Designing a nanobody against a TfoX/Sxy family protein

The site on this TfoX/Sxy family protein from Bacillaceae is mostly helical, with a few hydrophobic side chains scattered among glutamates, basic residues and amides. A nanobody has to cover the greasy spots while satisfying their polar neighbours. All structures here are computed, and every effect on binding comes from a calculation rather than a measurement.

Target: MSAEEKYNQIAEQLKVTENASKGSMFGAKCIKINRKVFAMFFKDEMVFKLPPERQQQVLALEGVHHFEPMPGRPMKDWISVPHQGQWEELALEALNFIKVNA

Starting nanobody: QVQLQESGGGLVQSGGSLRLSCAASRNAPRMILGGWYRQAPGNQRELVASITSTGTAVYVDSVKGRFTISRDIAENTVYLQMNSLNPEDTAVYYCKGYLREGGQLVAYWGKGTQVTVSS

Computed backbone of the complex, before any changes:
């Protein structure tokens, strides 16, 4: 399954299971809950908005890095993750982080 | 078919404690994420706390420091320890669990357990 196919599957599952919505941000596909973006698809990776403590834990994984919509310009609190096997759980985690801070 | 069963609700005086349990049915896939929601009369159901497979938890501000979510992976069960309860915590508490079935993410709800906190 391609990265974009996996992203589309997750977005559809969260639309059904959480009433999430699809959108676009910086020309990239994104997923929203309560009108707030919590996940994006960018350059074959998923990007998640995560709490600060969680960011440090996830960044310790190989290939995980701060999201840079422009090179050299990291976006605060957004973490880019290349590992498709982690995307479902991270998406739920990011979604719930937004829900509890609404 | 997967079922989530809540238990541990009841009537308690203000300042008291309750522990809720949510067990997935036998042979259910392991929960990827478990959560507790509550719904008071006249309100929408709201997320109270959730916990990932690795034990990472988030809480709504109104329960931080009083409630603790935890899980037992081997028993496929999620718990909510509720301390320092006050009447505003009165609600039906629902468990929501995410499991992978046939390669797809599927969500299940429990039937709910009543928590009533008297003044």

Numbering is sequential along each chain, with no antibody scheme. Mutations are always in the nanobody, and each variant is built on and compared with the template, the best design so far.

The first variant combines S53G and T56A in CDR2 with Y98E in CDR3. S53 hydrogen-bonds to target E89, T56 lies against target R54, and Y98 rests on target E18 and L92, hydrogen-bonding to the former. Predicted affinity decreases. In a shifted pose, G53 keeps only a backbone bond to E89 and A56 meets target E93. E98 bonds to target T17 but leaves L92 and puts a negative charge beside E18, a likely cost, though the mutations cannot be separated.

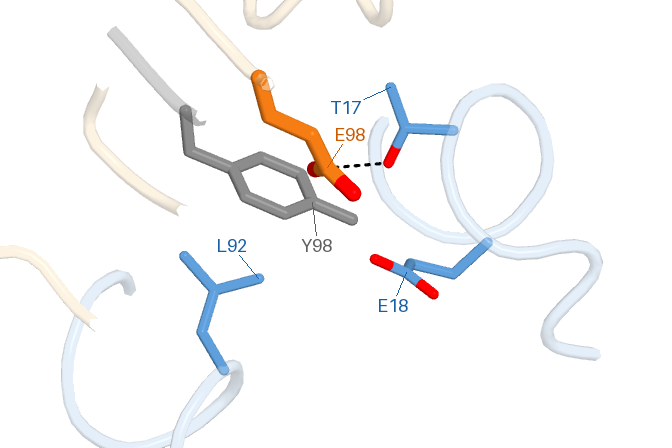
Y98E near target T17, E18 and L92, with the old side chain gray, the new one orange and target residues blue. Each close-up shows one of several predicted models, with close polar atoms joined by dashes; the text counts only contacts that most of the models share.

Next come I32Y, T54F and L105W. I32 in CDR1 touches target E89, T54 in CDR2 grazes target R54 and E89, and L105 in CDR3 sits on target Q13 and L92. The modelled interface deteriorates sharply, and no reliable pose emerges. The added aromatic bulk may be more than the site can accommodate.

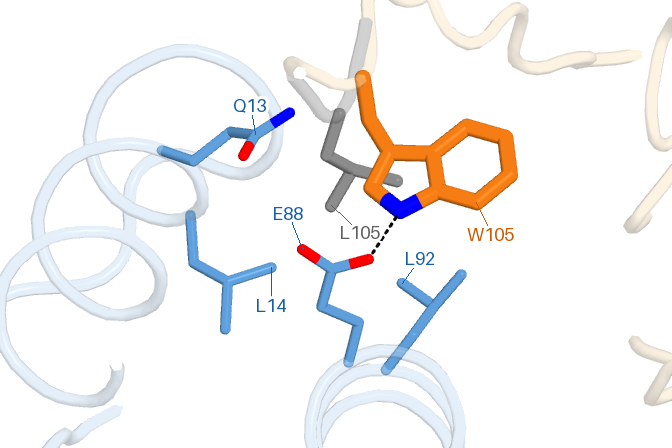
L105W with target Q13, L14, E88 and L92.

V58A shortens a CDR2 side chain that lies across target N96 and V100. Predicted affinity falls. Alanine still reaches V100 but loses N96, which suggests that valine's extra methyl groups cover useful surface.

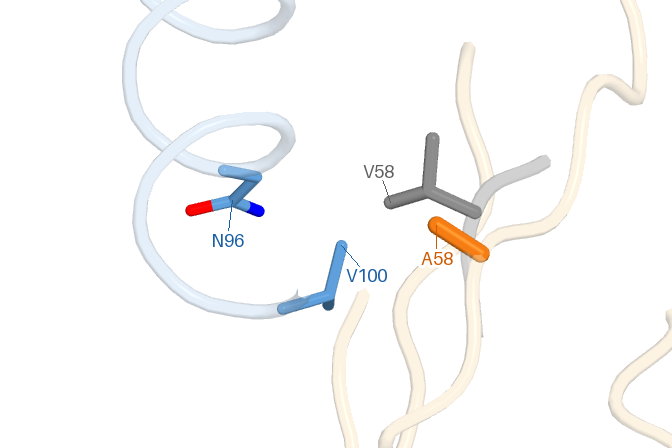
V58A beside target N96 and V100.

L33V alters a CDR1 residue in contact with target L92. The modelled interface improves, and this variant becomes the template. Valine touches the same leucine, so the contacts do not explain the gain.

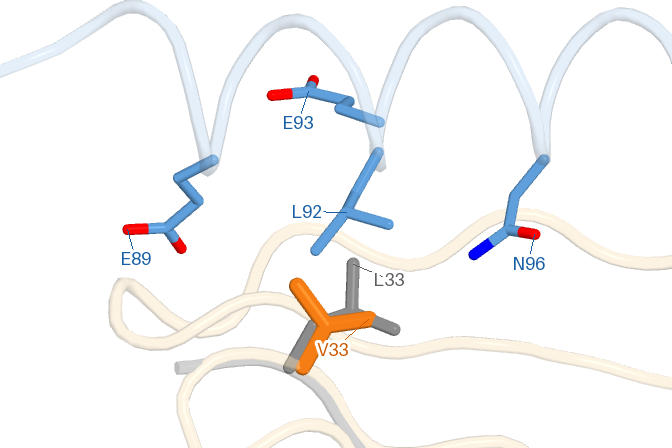
L33V with target E89, L92, E93 and N96.

G34A, T56V and Q104R are made together. G34 in CDR1 has no stable contact, T56 leans on target R54, and Q104 in CDR3 brushes target Q9 and Q13. Predicted affinity increases, and all three join the template. A34 still has no steady partner, V56 spans target E53 and R54, and R104 hydrogen-bonds to Q13. Nearby, T52 reaches R54, T54 bonds to target Q57 and the S53 backbone switches from target E89 to E93, while V33 leaves target L92 and V58 leaves target N96. A better seated CDR2 may be responsible, but no single mutation can take the credit.

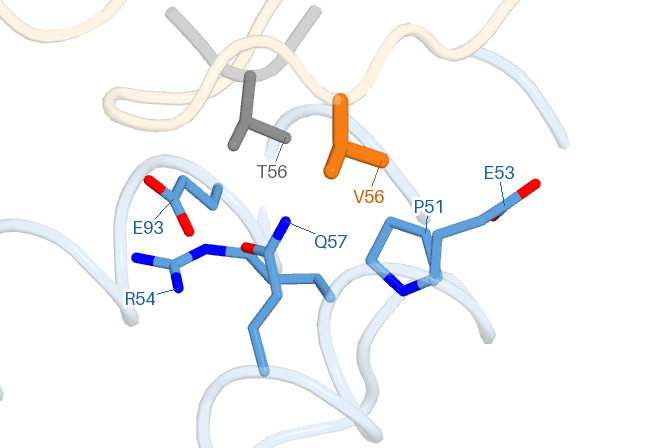
T56V among target P51, E53, R54, Q57 and E93.

The next variant carries V56T, V58L and R104G. V56 covers target E53 and R54, V58 now sits against target P51, F97 and V100, and R104 bonds to target Q13. The modelled interface deteriorates. T56 loses E53 and G104 loses Q13. L58 adds target N96, but the hydrogen bond from S50 to that residue disappears, as do contacts of T52 and S53. The longer leucine or the more polar threonine may unsettle CDR2.

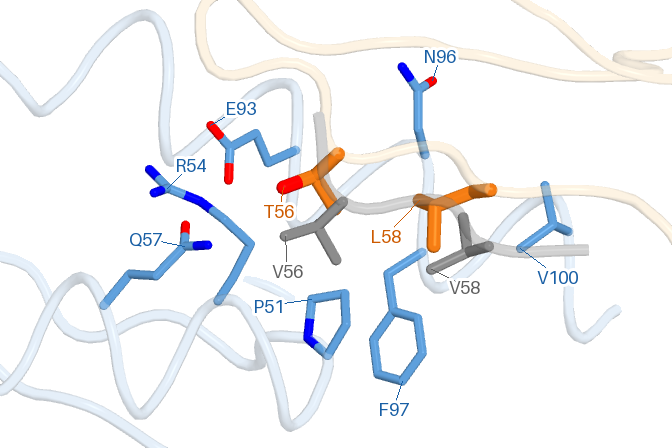
V58L and V56T with target P51, R54, N96, F97 and V100.

R104Q alone restores the starting residue in place of the arginine bonded to target Q13. Predicted affinity is essentially unchanged, and the template stays. Glutamine only skims target Q9, Q13 and E88. The arginine's bond therefore seems dispensable, which points to G34A, T56V or both for the earlier gain.

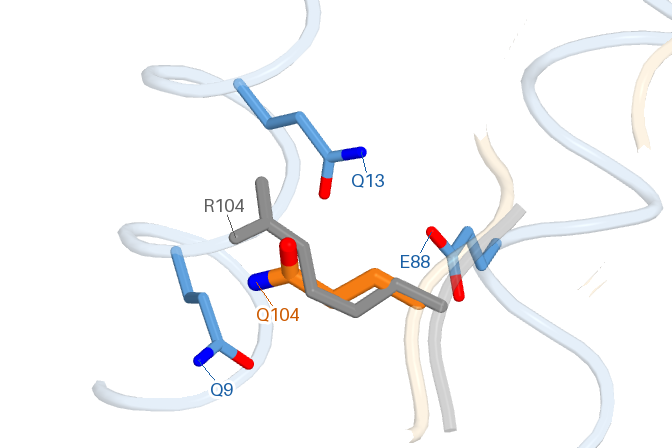
R104Q near target Q9, Q13 and E88.

L105P replaces a leucine that now contacts target E88, E89 and L92 and makes a backbone hydrogen bond to E88. The modelled interface holds about level, and leucine is kept. Proline has no backbone NH, and it loses that bond and the E89 contact, yet its ring still meets E88 and L92. That nonpolar cover may be enough.

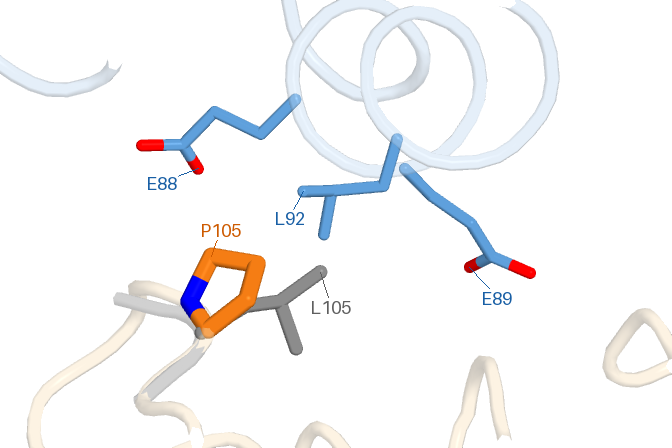
L105P against target E88, E89 and L92.

T52R, S53R and V56R put three arginines into CDR2. T52 rests on target R54 and E93, S53 hydrogen-bonds to target R54, E89 and E93, and V56 lies on target E53 and R54. Predicted affinity drops steeply, with no trustworthy pose. Glutamates might seem to invite positive charge, but all three positions also border R54, so repulsion and crowding are plausible.

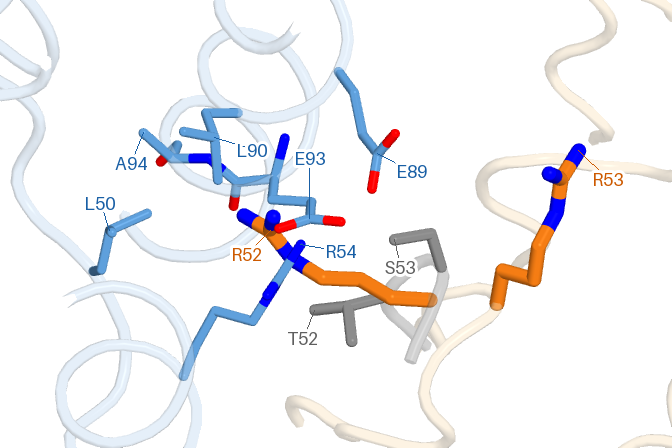
T52R and S53R laid onto the earlier design's pose, near target R54, E89 and E93.

Another variant joins T54P, V56F and L105V. T54 touches target R54 and bonds to target Q57, V56 contacts target E53 and R54, and L105 covers target E88, E89 and L92. Here predicted affinity decreases. F56 additionally reaches target P51, but P54 loses the Q57 bond and V105 retains only E88. T52 and S53 also give up contacts. These losses probably outweigh the ring's extra reach.

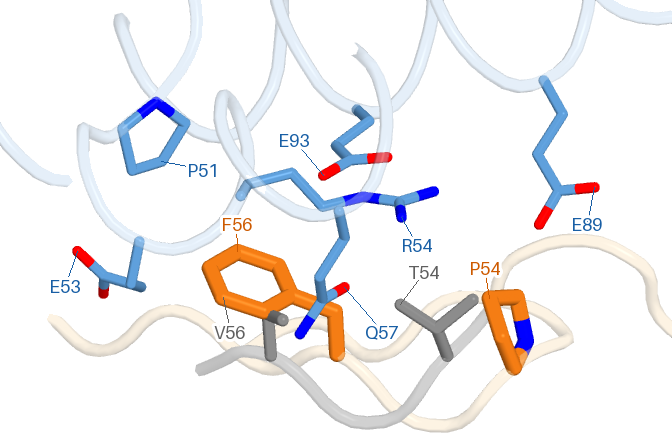
V56F and T54P with target P51, E53, R54 and Q57.

I32H, T52R and S53K change residues facing the same patch: I32 touches target E89, T52 touches target R54 and E93, and S53 bonds to all three. The modelled interface deteriorates severely, leaving no dependable pose. T52R is shared with the triple-arginine variant, making it a suspect, though it is never tested alone.

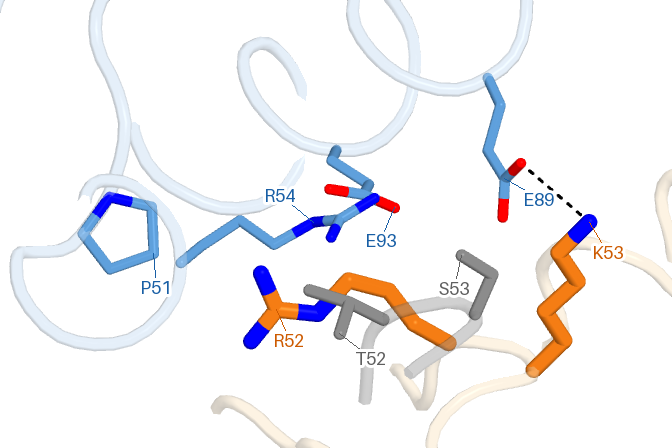
T52R and S53K near target P51, R54, E89 and E93.

S53K by itself replaces the serine bonded to target R54, E89 and E93. There is little change in predicted affinity, and serine stays. Lysine forms a salt bridge with E89, which may offset the lost hydrogen bonds. The previous collapse thus appears to need T52R, I32H or both.

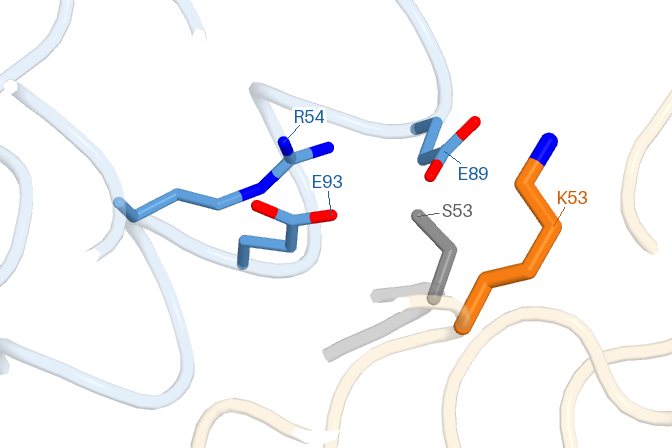
S53K with target R54, E89 and E93.

I32T puts a smaller, polar side chain where isoleucine meets target E89. The modelled interface is about as good as before, and the template is unchanged. Threonine keeps the contact, so isoleucine's hydrophobicity seems to matter little.

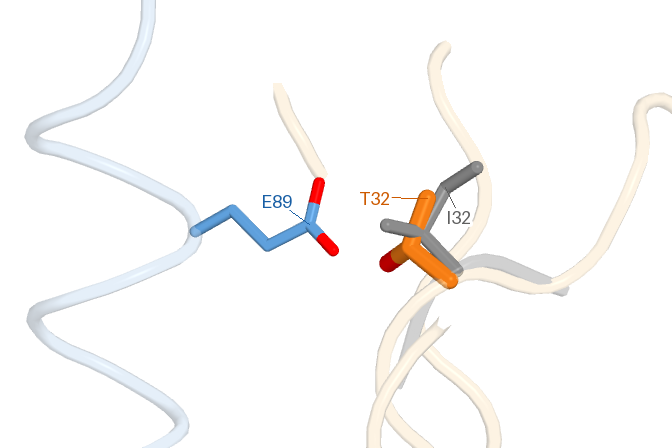
I32T beside target E89.

S50D, S53N and L105F follow. S50 in CDR2 hydrogen-bonds to target N96, S53 to target R54, E89 and E93, and L105 sits on target E88, E89 and L92. Predicted affinity decreases greatly. D50 keeps its bond, but N53 hardly reaches E89, and F105 leaves E89 and extends to target Q13 and L14. Losing the serine's bonds without a compensating salt bridge may contribute, as may the new charge or the ring.

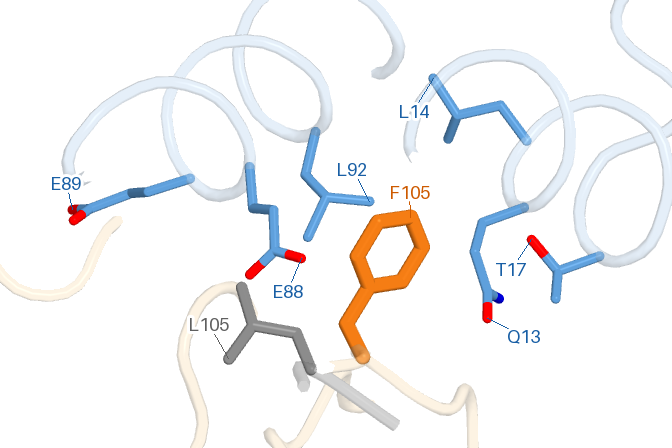
L105F among target Q13, L14, E88, E89 and L92.

S50K, S53H and A107K are also combined. S50 bonds to target N96, S53 bonds to target R54, E89 and E93, and A107 in CDR3 is only loosely near target E18. The modelled interface is far poorer, and the nanobody adopts a different pose. K50 bonds to the backbone of target A60 and L61, H53 meets target H65, H66 and E68, and K107 has no steady partner. The larger CDR2 side chains may not fit the original site together.

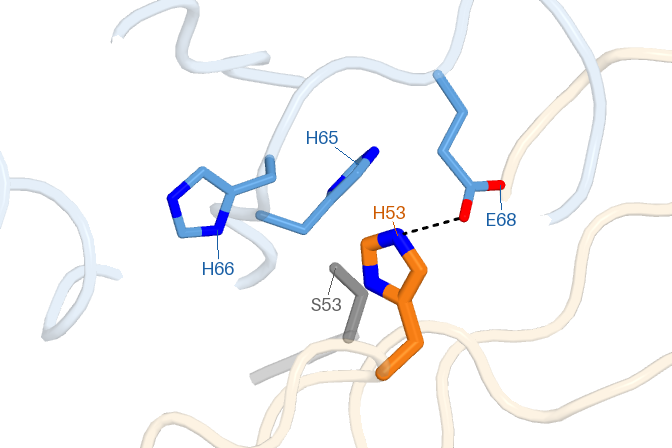
S53H near target H65, H66 and E68, with the old binder laid onto the new pose.

R104P swaps the arginine bonded to target Q13 for proline. Predicted affinity barely moves, and the mutation is not adopted. Proline merely grazes target E88, again suggesting that this side chain contributes little.

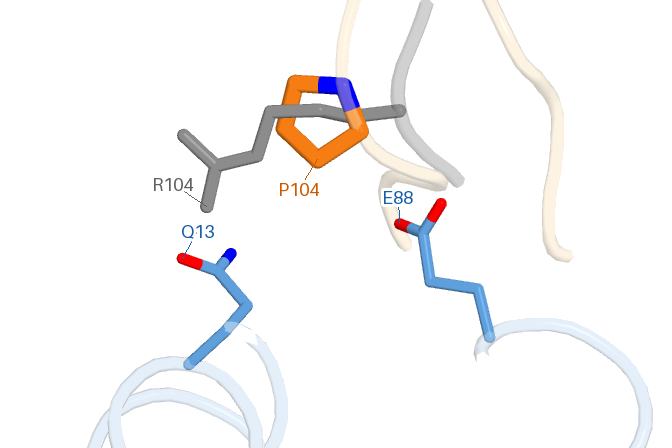
R104P near target Q13 and E88.

The best design overall carries L33V, G34A, T56V and Q104R. Its interface is modelled with confidence, and its predicted affinity is far above that of the starting nanobody.

Final nanobody: QVQLQESGGGLVQSGGSLRLSCAASRNAPRMIVAGWYRQAPGNQRELVASITSTGVAVYVDSVKGRFTISRDIAENTVYLQMNSLNPEDTAVYYCKGYLREGGRLVAYWGKGTQVTVSS

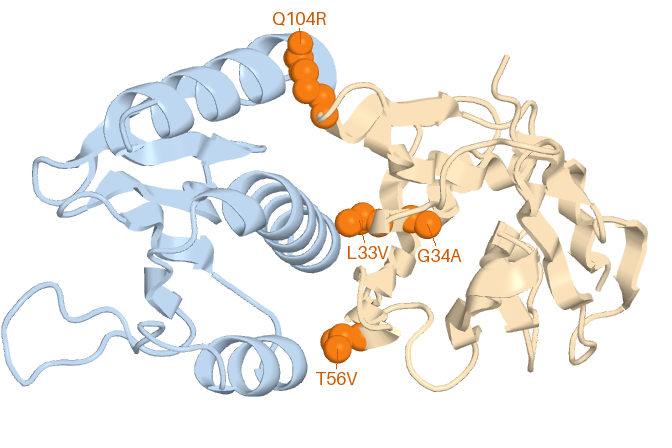
The final complex, with the target pale blue, the nanobody pale orange and side chains that differ from the start as orange spheres.

The predictions favor a compact CDR2 at the heart of this interface. Small hydroxyl-bearing residues at nanobody positions 50, 52, 53 and 54 engage target N96, R54, E89, E93 and Q57, although lysine is tolerated at 53. Valine suits position 56, against target E53 and R54, and beats alanine at 58, which ends up beside target P51, F97 and V100. In CDR1, valine is preferred to leucine at 33, and A34 accompanies a gain.

CDR3 supplies Y98 and K96 to pair with target E18, and leucine or proline at 105 to cover target E88 and L92. Framework Y37 and L47, never varied, contact the target around K99 and V100. Position 104 is permissive, and 32 accepts threonine. The predictions disfavor an acid facing target E18, long basic residues crowded near target R54 and aromatic rings at 32 or 105, though each of these warnings rests on variants with several mutations.